The target was a DUF1858 domain-containing protein from Actinomycetota, with the sequence: MSGAAPGKAAPGEGGRPRVRGSTTIAELLRRHPDGSARRLLAAIGVPCAYCGGAPREPITQAARRHGRDPGAFLRVFQALDEGWPADELIAAAQRKTDKKR

The binder was a nanobody of 126 residues, which began as: EVQLQASGGGLVQAGGSLRLSCAASGRTDDLFTMAWFRQAPGKEREFVTAIYLIGNRTSYTDSVKGRFTISRDNAKNTVYLEMNSLKPEDTAVYYCATTERYLTSLTRDESFYQYWGQGTQVTVSS

In silico complex, binder last:
């Protein structure tokens, strides 16, 4: 058995799966216990610390409900795994789309 | 419910230096940006510099780049403005300002800032 081999690759790149469009707001908050996800939600104008129906909602659905681009939400929360996102990503997530609801 | 105290102004010869401080108190945990504005006599208030309180991004108006440096001490809830190579045209009342809004391009429009200090006078003699 190869259990002691020093060259065995670690499971998965980066140690944890990336945020997906199906990742829920509740999962984002648990993923970032230092409060950075809460601060990022506030930064993009979706301060959902108390949103009643929001915690079980996927991030792409939350984006649509707030009139935002779902891809922009996905990218900004993926970037949060590496530190506070660049302004361009936050701005894209702040922008309202023409297609409401 | 955020109070800002600006200090460190004074009279200085051209070419000299000053260090301004802006201390924040009250509910400071949700602030995103601290900025300095200045107003010379008979002129409109203008943006000088800003710093994000998350991340390390800064912005400067062109006339102060290379001469002024903004920095922060999060433990003291204080930002500093180090002003070097001062010129008579830097003479103004300097105001610090802050906001709970995230300003993605470090917006220079004073209407986006929620809380303001009382100002500190900087006078640069020729």
């Amino acid at each position: 058995m190869s259990g002691a081999a020093p060259g065995k690759a670690a499971p998965g790149e980066g140690g944890r799966p990336r945020v997906r469009g199906s990742t829920t707001i509740a999962e984002l908050l648990r993923r970032h216990p230092d409060g950075s996800a809460r601060r990022l939600l506030a930064a993009i104008g979706v301060p959902c610390a108390y949103c009643g129906g929001a915690p079980r909602e996927p991030i792409t659905q939350a984006a649509r409900r707030h009139g935002r681009d779902p891809g922009a939400f996905l990218r900004v929360f993926q970037a949060l795994d590496e530190g506070w996102p660049a302004d361009e990503l936050i701005a894209a997530a702040q922008r309202k789309t023409d297609k409401k609801r | 419910e955020v109070q800002l105290q600006a200090s460190g102004g004074g009279l200085v010869q051209a070419g000299g230096s000053l260090r301004l401080s802006c201390a924040a108190s009250g509910r400071t945990d949700d602030l995103f940006t601290m900025a300095w504005f200045r107003q010379a006599p008979g002129k409109e208030r203008e943006f000088v510099t800003a710093i994000y309180l998350i991340g390390n991004r800064t912005s400067y108006t062109d006339s102060v780049k290379g001469r002024f440096t903004i920095s922060r001490d999060n433990a003291k809830n204080t930002v500093y403005l180090e002003m070097n190579s001062l010129k008579p045209e830097d003479t103004a009342v300097y105001y610090c300002a802050t906001t709970e809004r995230y300003l993605t391009s470090l917006t220079r429009d004073e209407s986006f800032y929620q809380y303001w200090g009382q100002g500190t006078q900087v006078t640069v003699s020729s």

The site comprised the target's helical residues R38, R39, A42, A43, D87, I90, A91 and Q94, together with W84 in a loop. Numbering runs sequentially along each chain and follows no antibody scheme. Every structure, gain, loss and neutral result described here was computed, not measured.

In the starting model, the binder's CDR1 made backbone hydrogen bonds to target R39 through D29 and L31, and a salt bridge to target R38 through D30, while F32 lay against a largely nonpolar patch. In CDR2, Y52 and R57 engaged target D87, and I54 rested on target R39 and W84. CDR3 contributed Y102 and T104. Each round modified the best design so far, called the current lead.

The first round made the change L31F in CDR1 and gave a predicted loss. L31 had formed a backbone hydrogen bond to target R39, whereas the variant could not be placed with confidence. Such a bond does not require a particular side chain, so the contacts left the loss unexplained. The starting design remained the current lead.

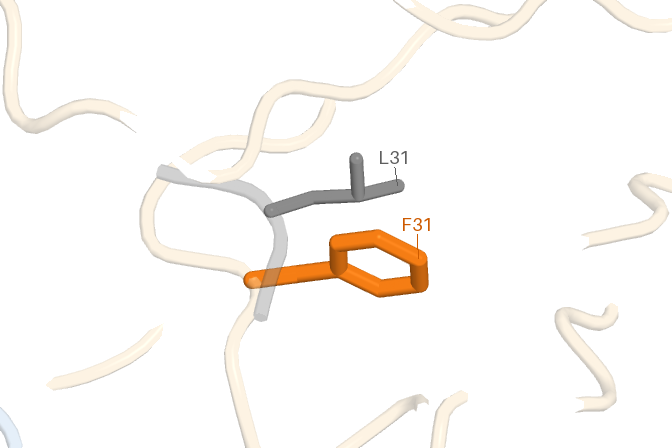
L31F is shown with the old side chain in gray and the new in orange; target residues, blue in close-ups, are here too distant to be drawn. Only one of the repeated predictions is pictured each time, with dashes for its possible hydrogen bonds; the text follows the consensus of the predictions, so the two can differ.

Round two combined D30N in CDR1 with Y52K in CDR2, for a predicted gain. Binder position 30 exchanged its salt bridge with target R38 for a hydrogen bond and added contact with target A42. Position 52 did the reverse, replacing a hydrogen bond to target D87 with a salt bridge, and binder T104 also came to touch D87. A lysine plausibly suited this acidic residue, although neither change was tested alone. Both were carried forward.

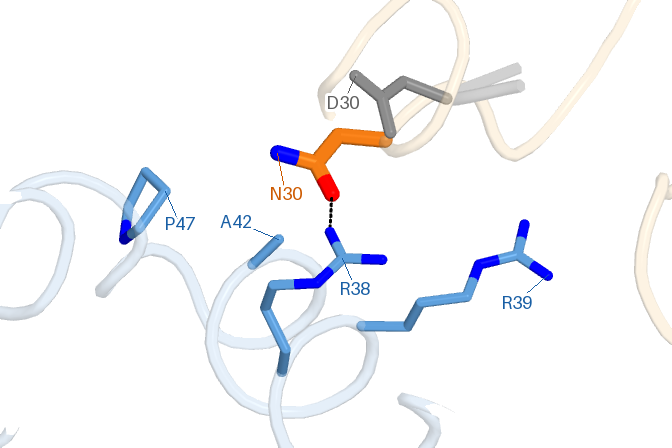
D30N is shown with target R38, R39, A42 and P47.

In round three, Y102W in CDR3 brought a large predicted loss. The tyrosine had lain against target A43, W84 and I90, with hydrogen bonds to W84 and D87 and a backbone hydrogen bond to Q94. No reliable arrangement emerged with tryptophan. Its larger ring system lacks the hydroxyl, and probably could not reproduce that combination of fit and polar bonding. Y102 was retained.

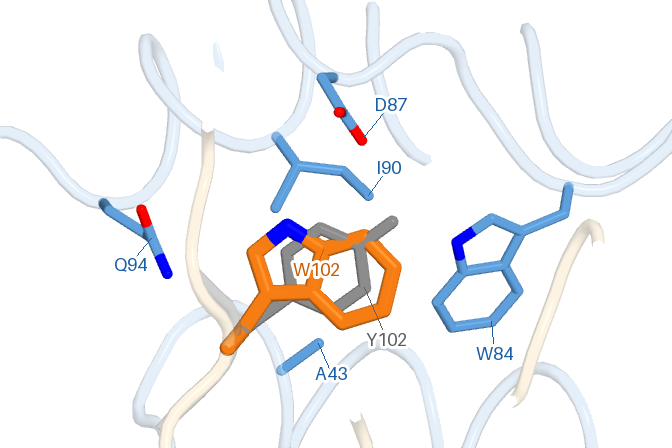
Y102W appears beside target A43, W84, D87, I90 and Q94.

Pairing I54V in CDR2 with T104K in CDR3 produced a predicted loss in round four. The shorter valine kept target W84 but no longer reached R39. The lysine touched only target A91, where threonine had also met D87 and I90, and binder N30 lost its hydrogen bond to target R38. Thinner packing at either changed position could have been responsible, and the pair was discarded.

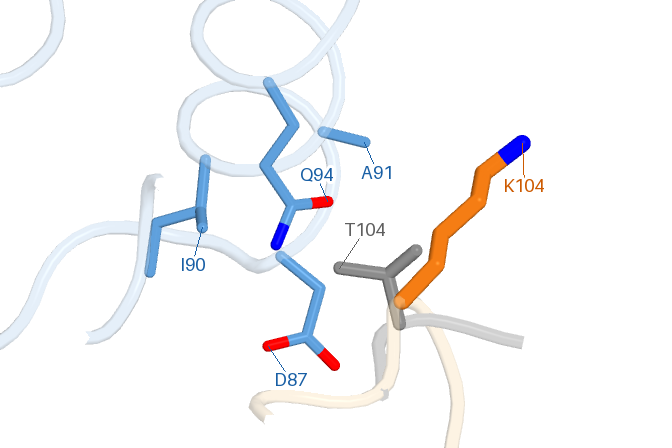
T104K is drawn with target D87, I90, A91 and Q94.

Round five, R57K in CDR2, was predicted to be neutral. The arginine's salt bridge with target D87 disappeared, and the lysine found no lasting partner. Binder D29 also lost its backbone bond to target R39, and binder T104 its contact with D87. These interactions seemed dispensable, in the bridge's case perhaps because binder K52 already paired with D87. The current lead stayed as it was.

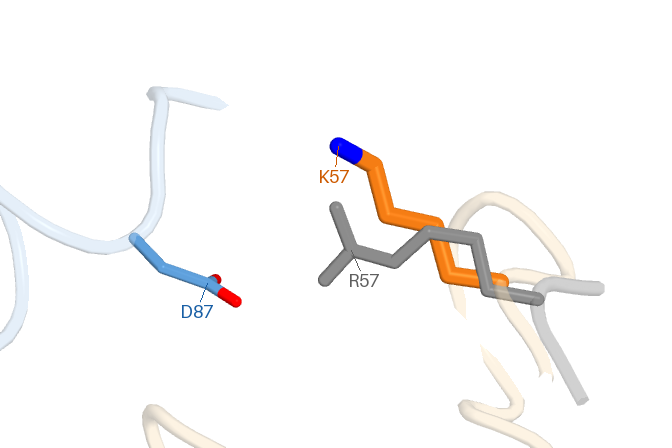
R57K is shown next to target D87.

With F32W in CDR1, round six returned a large predicted loss. Phenylalanine had fitted against target R39, A42, A43 and W84, a surface formed by two methyl groups, an indole and the long arginine side chain. The variant had no dependable pose and was set aside. Tryptophan is also aromatic, so the result suggested that the ring's size and shape mattered.

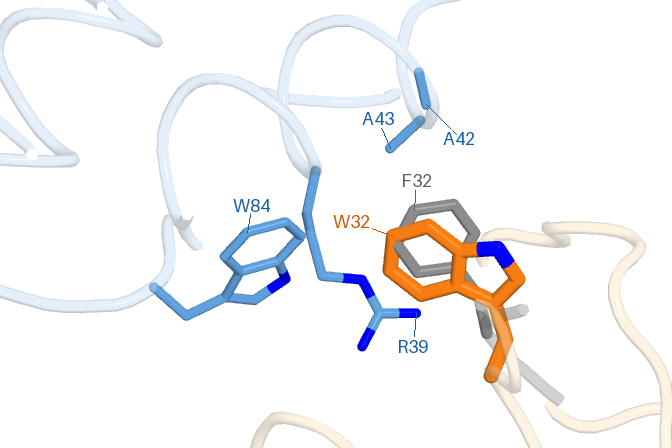
F32W appears with target R39, A42, A43 and W84.

The CDR1 change L31V left the prediction essentially unchanged in round seven. Valine preserved the backbone hydrogen bond to target R39, as might be expected of a main-chain interaction. Binder N30 lost its hydrogen bond to target R38 at no evident cost. The change was not adopted.

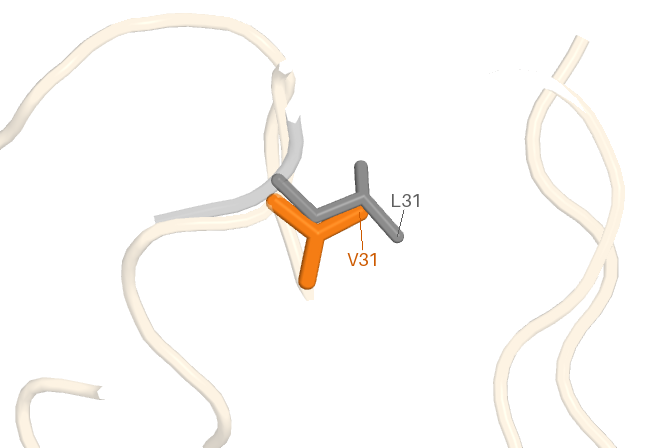
L31V is shown with no target residue near enough to be drawn.

Round eight joined F32L in CDR1 to R57N in CDR2, and a large predicted loss followed. The current lead had held F32 against target R39, A42, A43 and W84, and R57 against target D87, but the variant's placement was uncertain. Since losing the R57 bridge had been tolerated earlier, removal of the phenyl ring was the likelier cause, though this round did not isolate it. Neither change was kept.

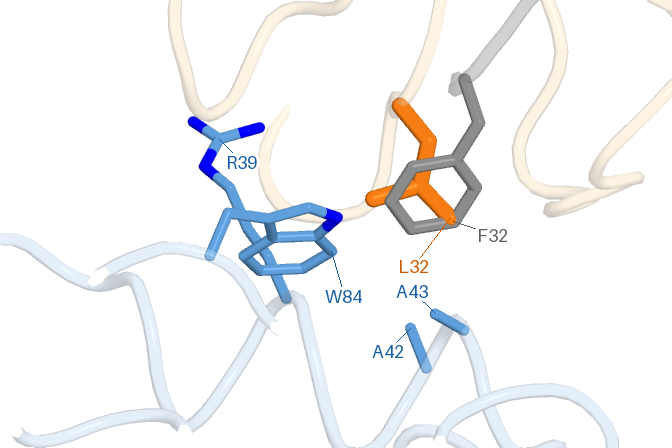
F32L is drawn beside target R39, A42, A43 and W84.

Y102T in CDR3, the change of round nine, led to a large predicted loss and was dropped. No convincing complex was obtained. Threonine retains a hydroxyl but holds it close to the backbone, and was probably too short to cover target A43, W84 and I90 while bonding to D87 as tyrosine had.

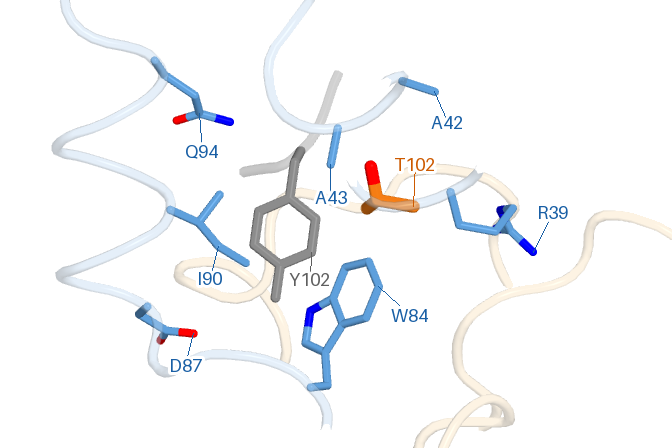
Y102T is shown among target R39, A42, A43, W84, D87, I90 and Q94.

Round ten placed Y102R at the same position, with a large predicted loss. Arginine offered length and a charge complementary to target D87, yet the variant could not be positioned reliably. Taken with tryptophan and threonine, it suggested that the site favored tyrosine's particular union of a flat ring and a terminal hydroxyl. The current lead kept Y102.

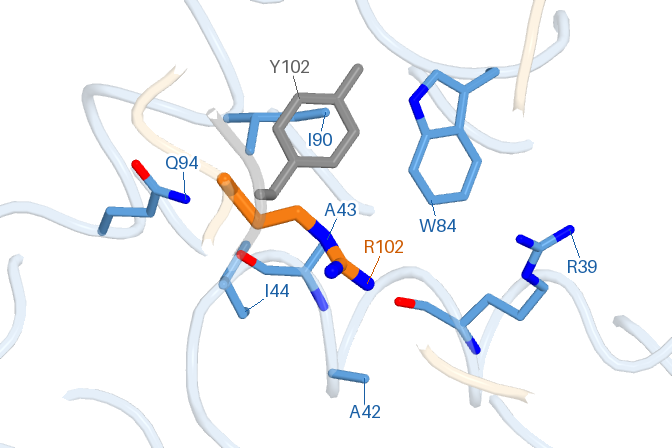
Y102R, laid onto the earlier design's pose, is shown with target R39, A42, A43, I44, W84, I90 and Q94.

In round eleven, the CDR2 change I54Q resulted in a predicted loss and was rejected. Glutamine stayed against target W84 but gave up R39, and binder D29 and L31 both lost their backbone bonds to that arginine. Valine had forfeited the same side-chain contact, so isoleucine may have had the nonpolar bulk needed to span both target residues.

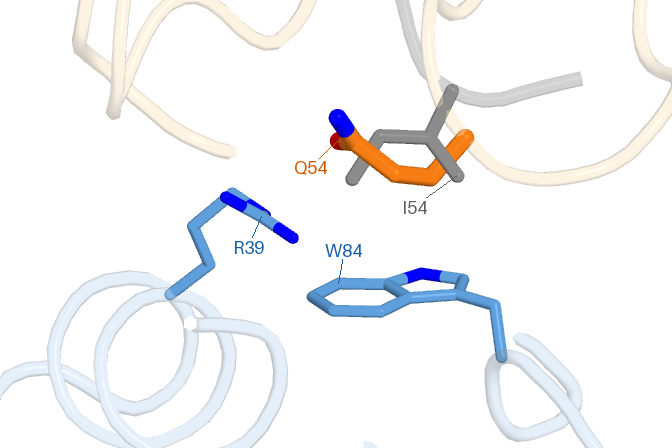
I54Q appears with target R39 and W84.

Round twelve introduced N30S in CDR1, G55T in CDR2 and R101K in CDR3, which together yielded a predicted gain. Serine only grazed target R39, where asparagine had engaged R38 and A42. Binder position 101 had no persistent contact before or after. T55, however, settled against target W84, which glycine had not reached. Added coverage of the indole was a plausible source of the gain, but the contributions could not be separated. All three changes entered the current lead.

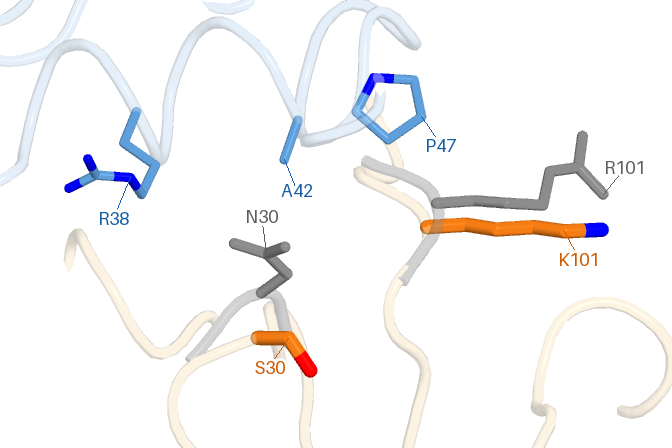
N30S and R101K are shown with target R38, A42 and P47.

T55N in CDR2, with L103F and T104I in CDR3, gave a large predicted loss in round thirteen. Asparagine lost the threonine's contact with target W84, and F103 lost the leucine's marginal contact with target D87. Isoleucine kept target I90 and A91 and added D87, which T104 did not touch in this lead. The outcome was consistent with a useful role for T55, although either CDR3 change might also have been costly. The set was abandoned.

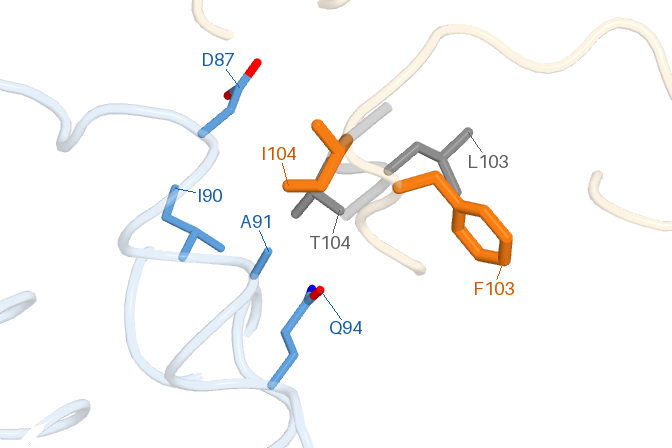
T104I and L103F are drawn with target D87, I90, A91 and Q94.

Round fourteen repeated L31F in CDR1, and this time the result was a predicted gain. Phenylalanine made the same backbone hydrogen bond to target R39 as leucine, so its contacts did not explain the improvement. The binder had changed at positions 30, 52, 55 and 101 since the first round, and the effect of L31F apparently depended on that background. The variant became the current lead.

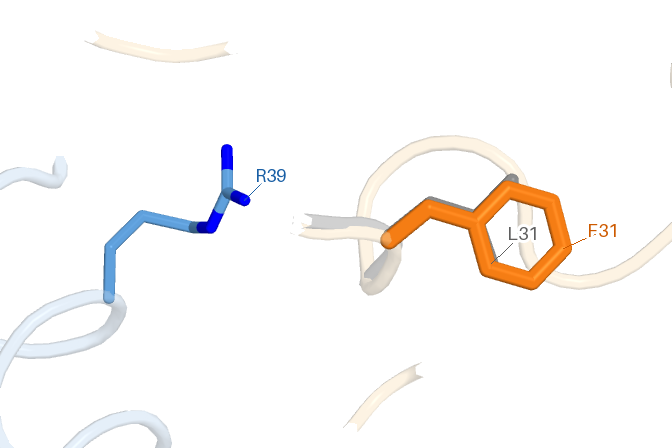
L31F is shown beside target R39.

For D109T in CDR3, round fifteen predicted no appreciable difference. Neither aspartate nor threonine held a stable contact with the target, which probably explained why removing the charge mattered little. The current lead retained D109.

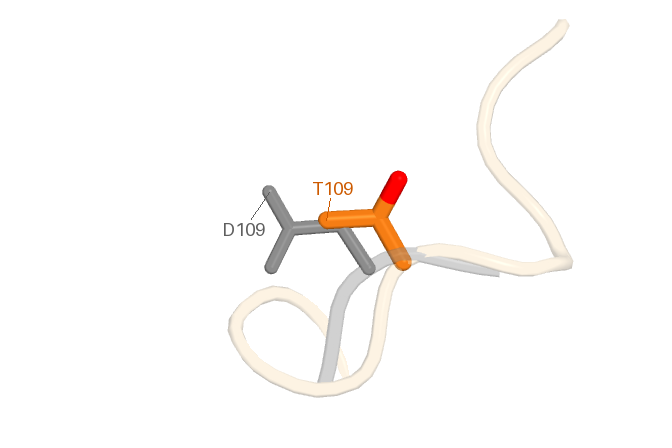
D109T appears without target residues, none being close enough to draw.

Round sixteen made the CDR3 changes T104A, S105A and D109T, and ended in a predicted loss. T104 had touched target D87, I90 and A91, whereas alanine reached only D87. Binder positions 105 and 109 had no steady contacts in either design. Because D109T alone had been neutral, reduced packing at position 104 was the simplest explanation, though S105A might have affected the loop's shape. None of the three was carried forward.

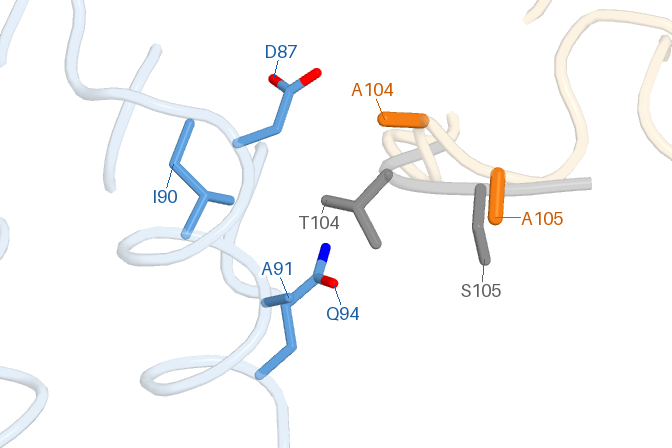
T104A and S105A are shown with target D87, I90, A91 and Q94.

In round seventeen, F32H in CDR1 caused a large predicted loss and was not kept. The phenyl ring had rested on target R39, A42, A43 and W84, and its replacement left no trustworthy pose. Histidine is smaller and more polar, and presumably suited this surface poorly. Together with the tryptophan and leucine variants, it pointed to a need for both the shape and the hydrophobicity of phenylalanine.

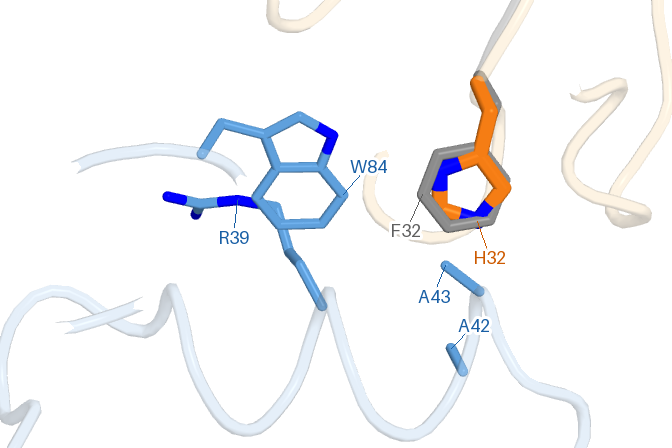
F32H is drawn with target R39, A42, A43 and W84.

The best design overall was that of round fourteen, which differed from the start by D30S, L31F, Y52K, G55T and R101K. It represented a large predicted gain over the starting nanobody, with an interface modelled at moderate confidence. Its sequence was: EVQLQASGGGLVQAGGSLRLSCAASGRTDSFFTMAWFRQAPGKEREFVTAIKLITNRTSYTDSVKGRFTISRDNAKNTVYLEMNSLKPEDTAVYYCATTEKYLTSLTRDESFYQYWGQGTQVTVSS

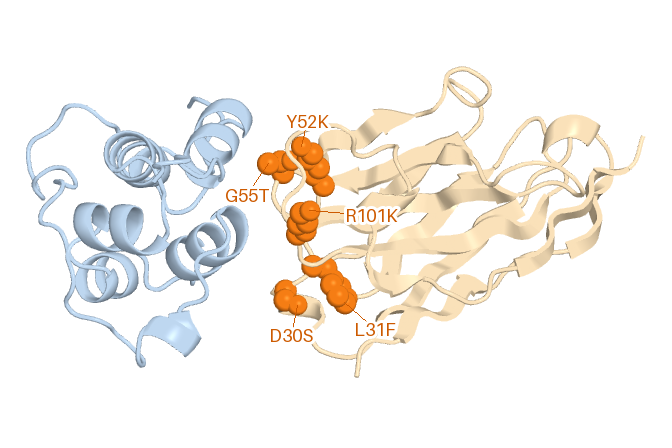
The final complex is shown with the target in pale blue, the binder in pale orange and the side chains that differ from the start as orange spheres.

For this target, the predictions favored a binder built around two aromatic residues: phenylalanine at position 32, against target R39, A42, A43 and W84, and tyrosine at 102, combining packing with hydrogen bonds to target W84 and D87. Around these, they favored isoleucine at 54 to span target R39 and W84. On the less direct evidence of combined changes, they also favored lysine at 52 to pair with target D87, threonine at 55 to cover W84, and threonine at 104 against D87, I90 and A91. CDR1 held target R39 through backbone bonds at binder positions 29 and 31, with phenylalanine at 31 preferred only in the later background. The binder's R57 salt bridge and the charge at 109 appeared to matter little. The predictions argued most strongly against replacing F32 or Y102, even with another aromatic residue, and also against changes that thinned the packing on target R39, W84 or I90.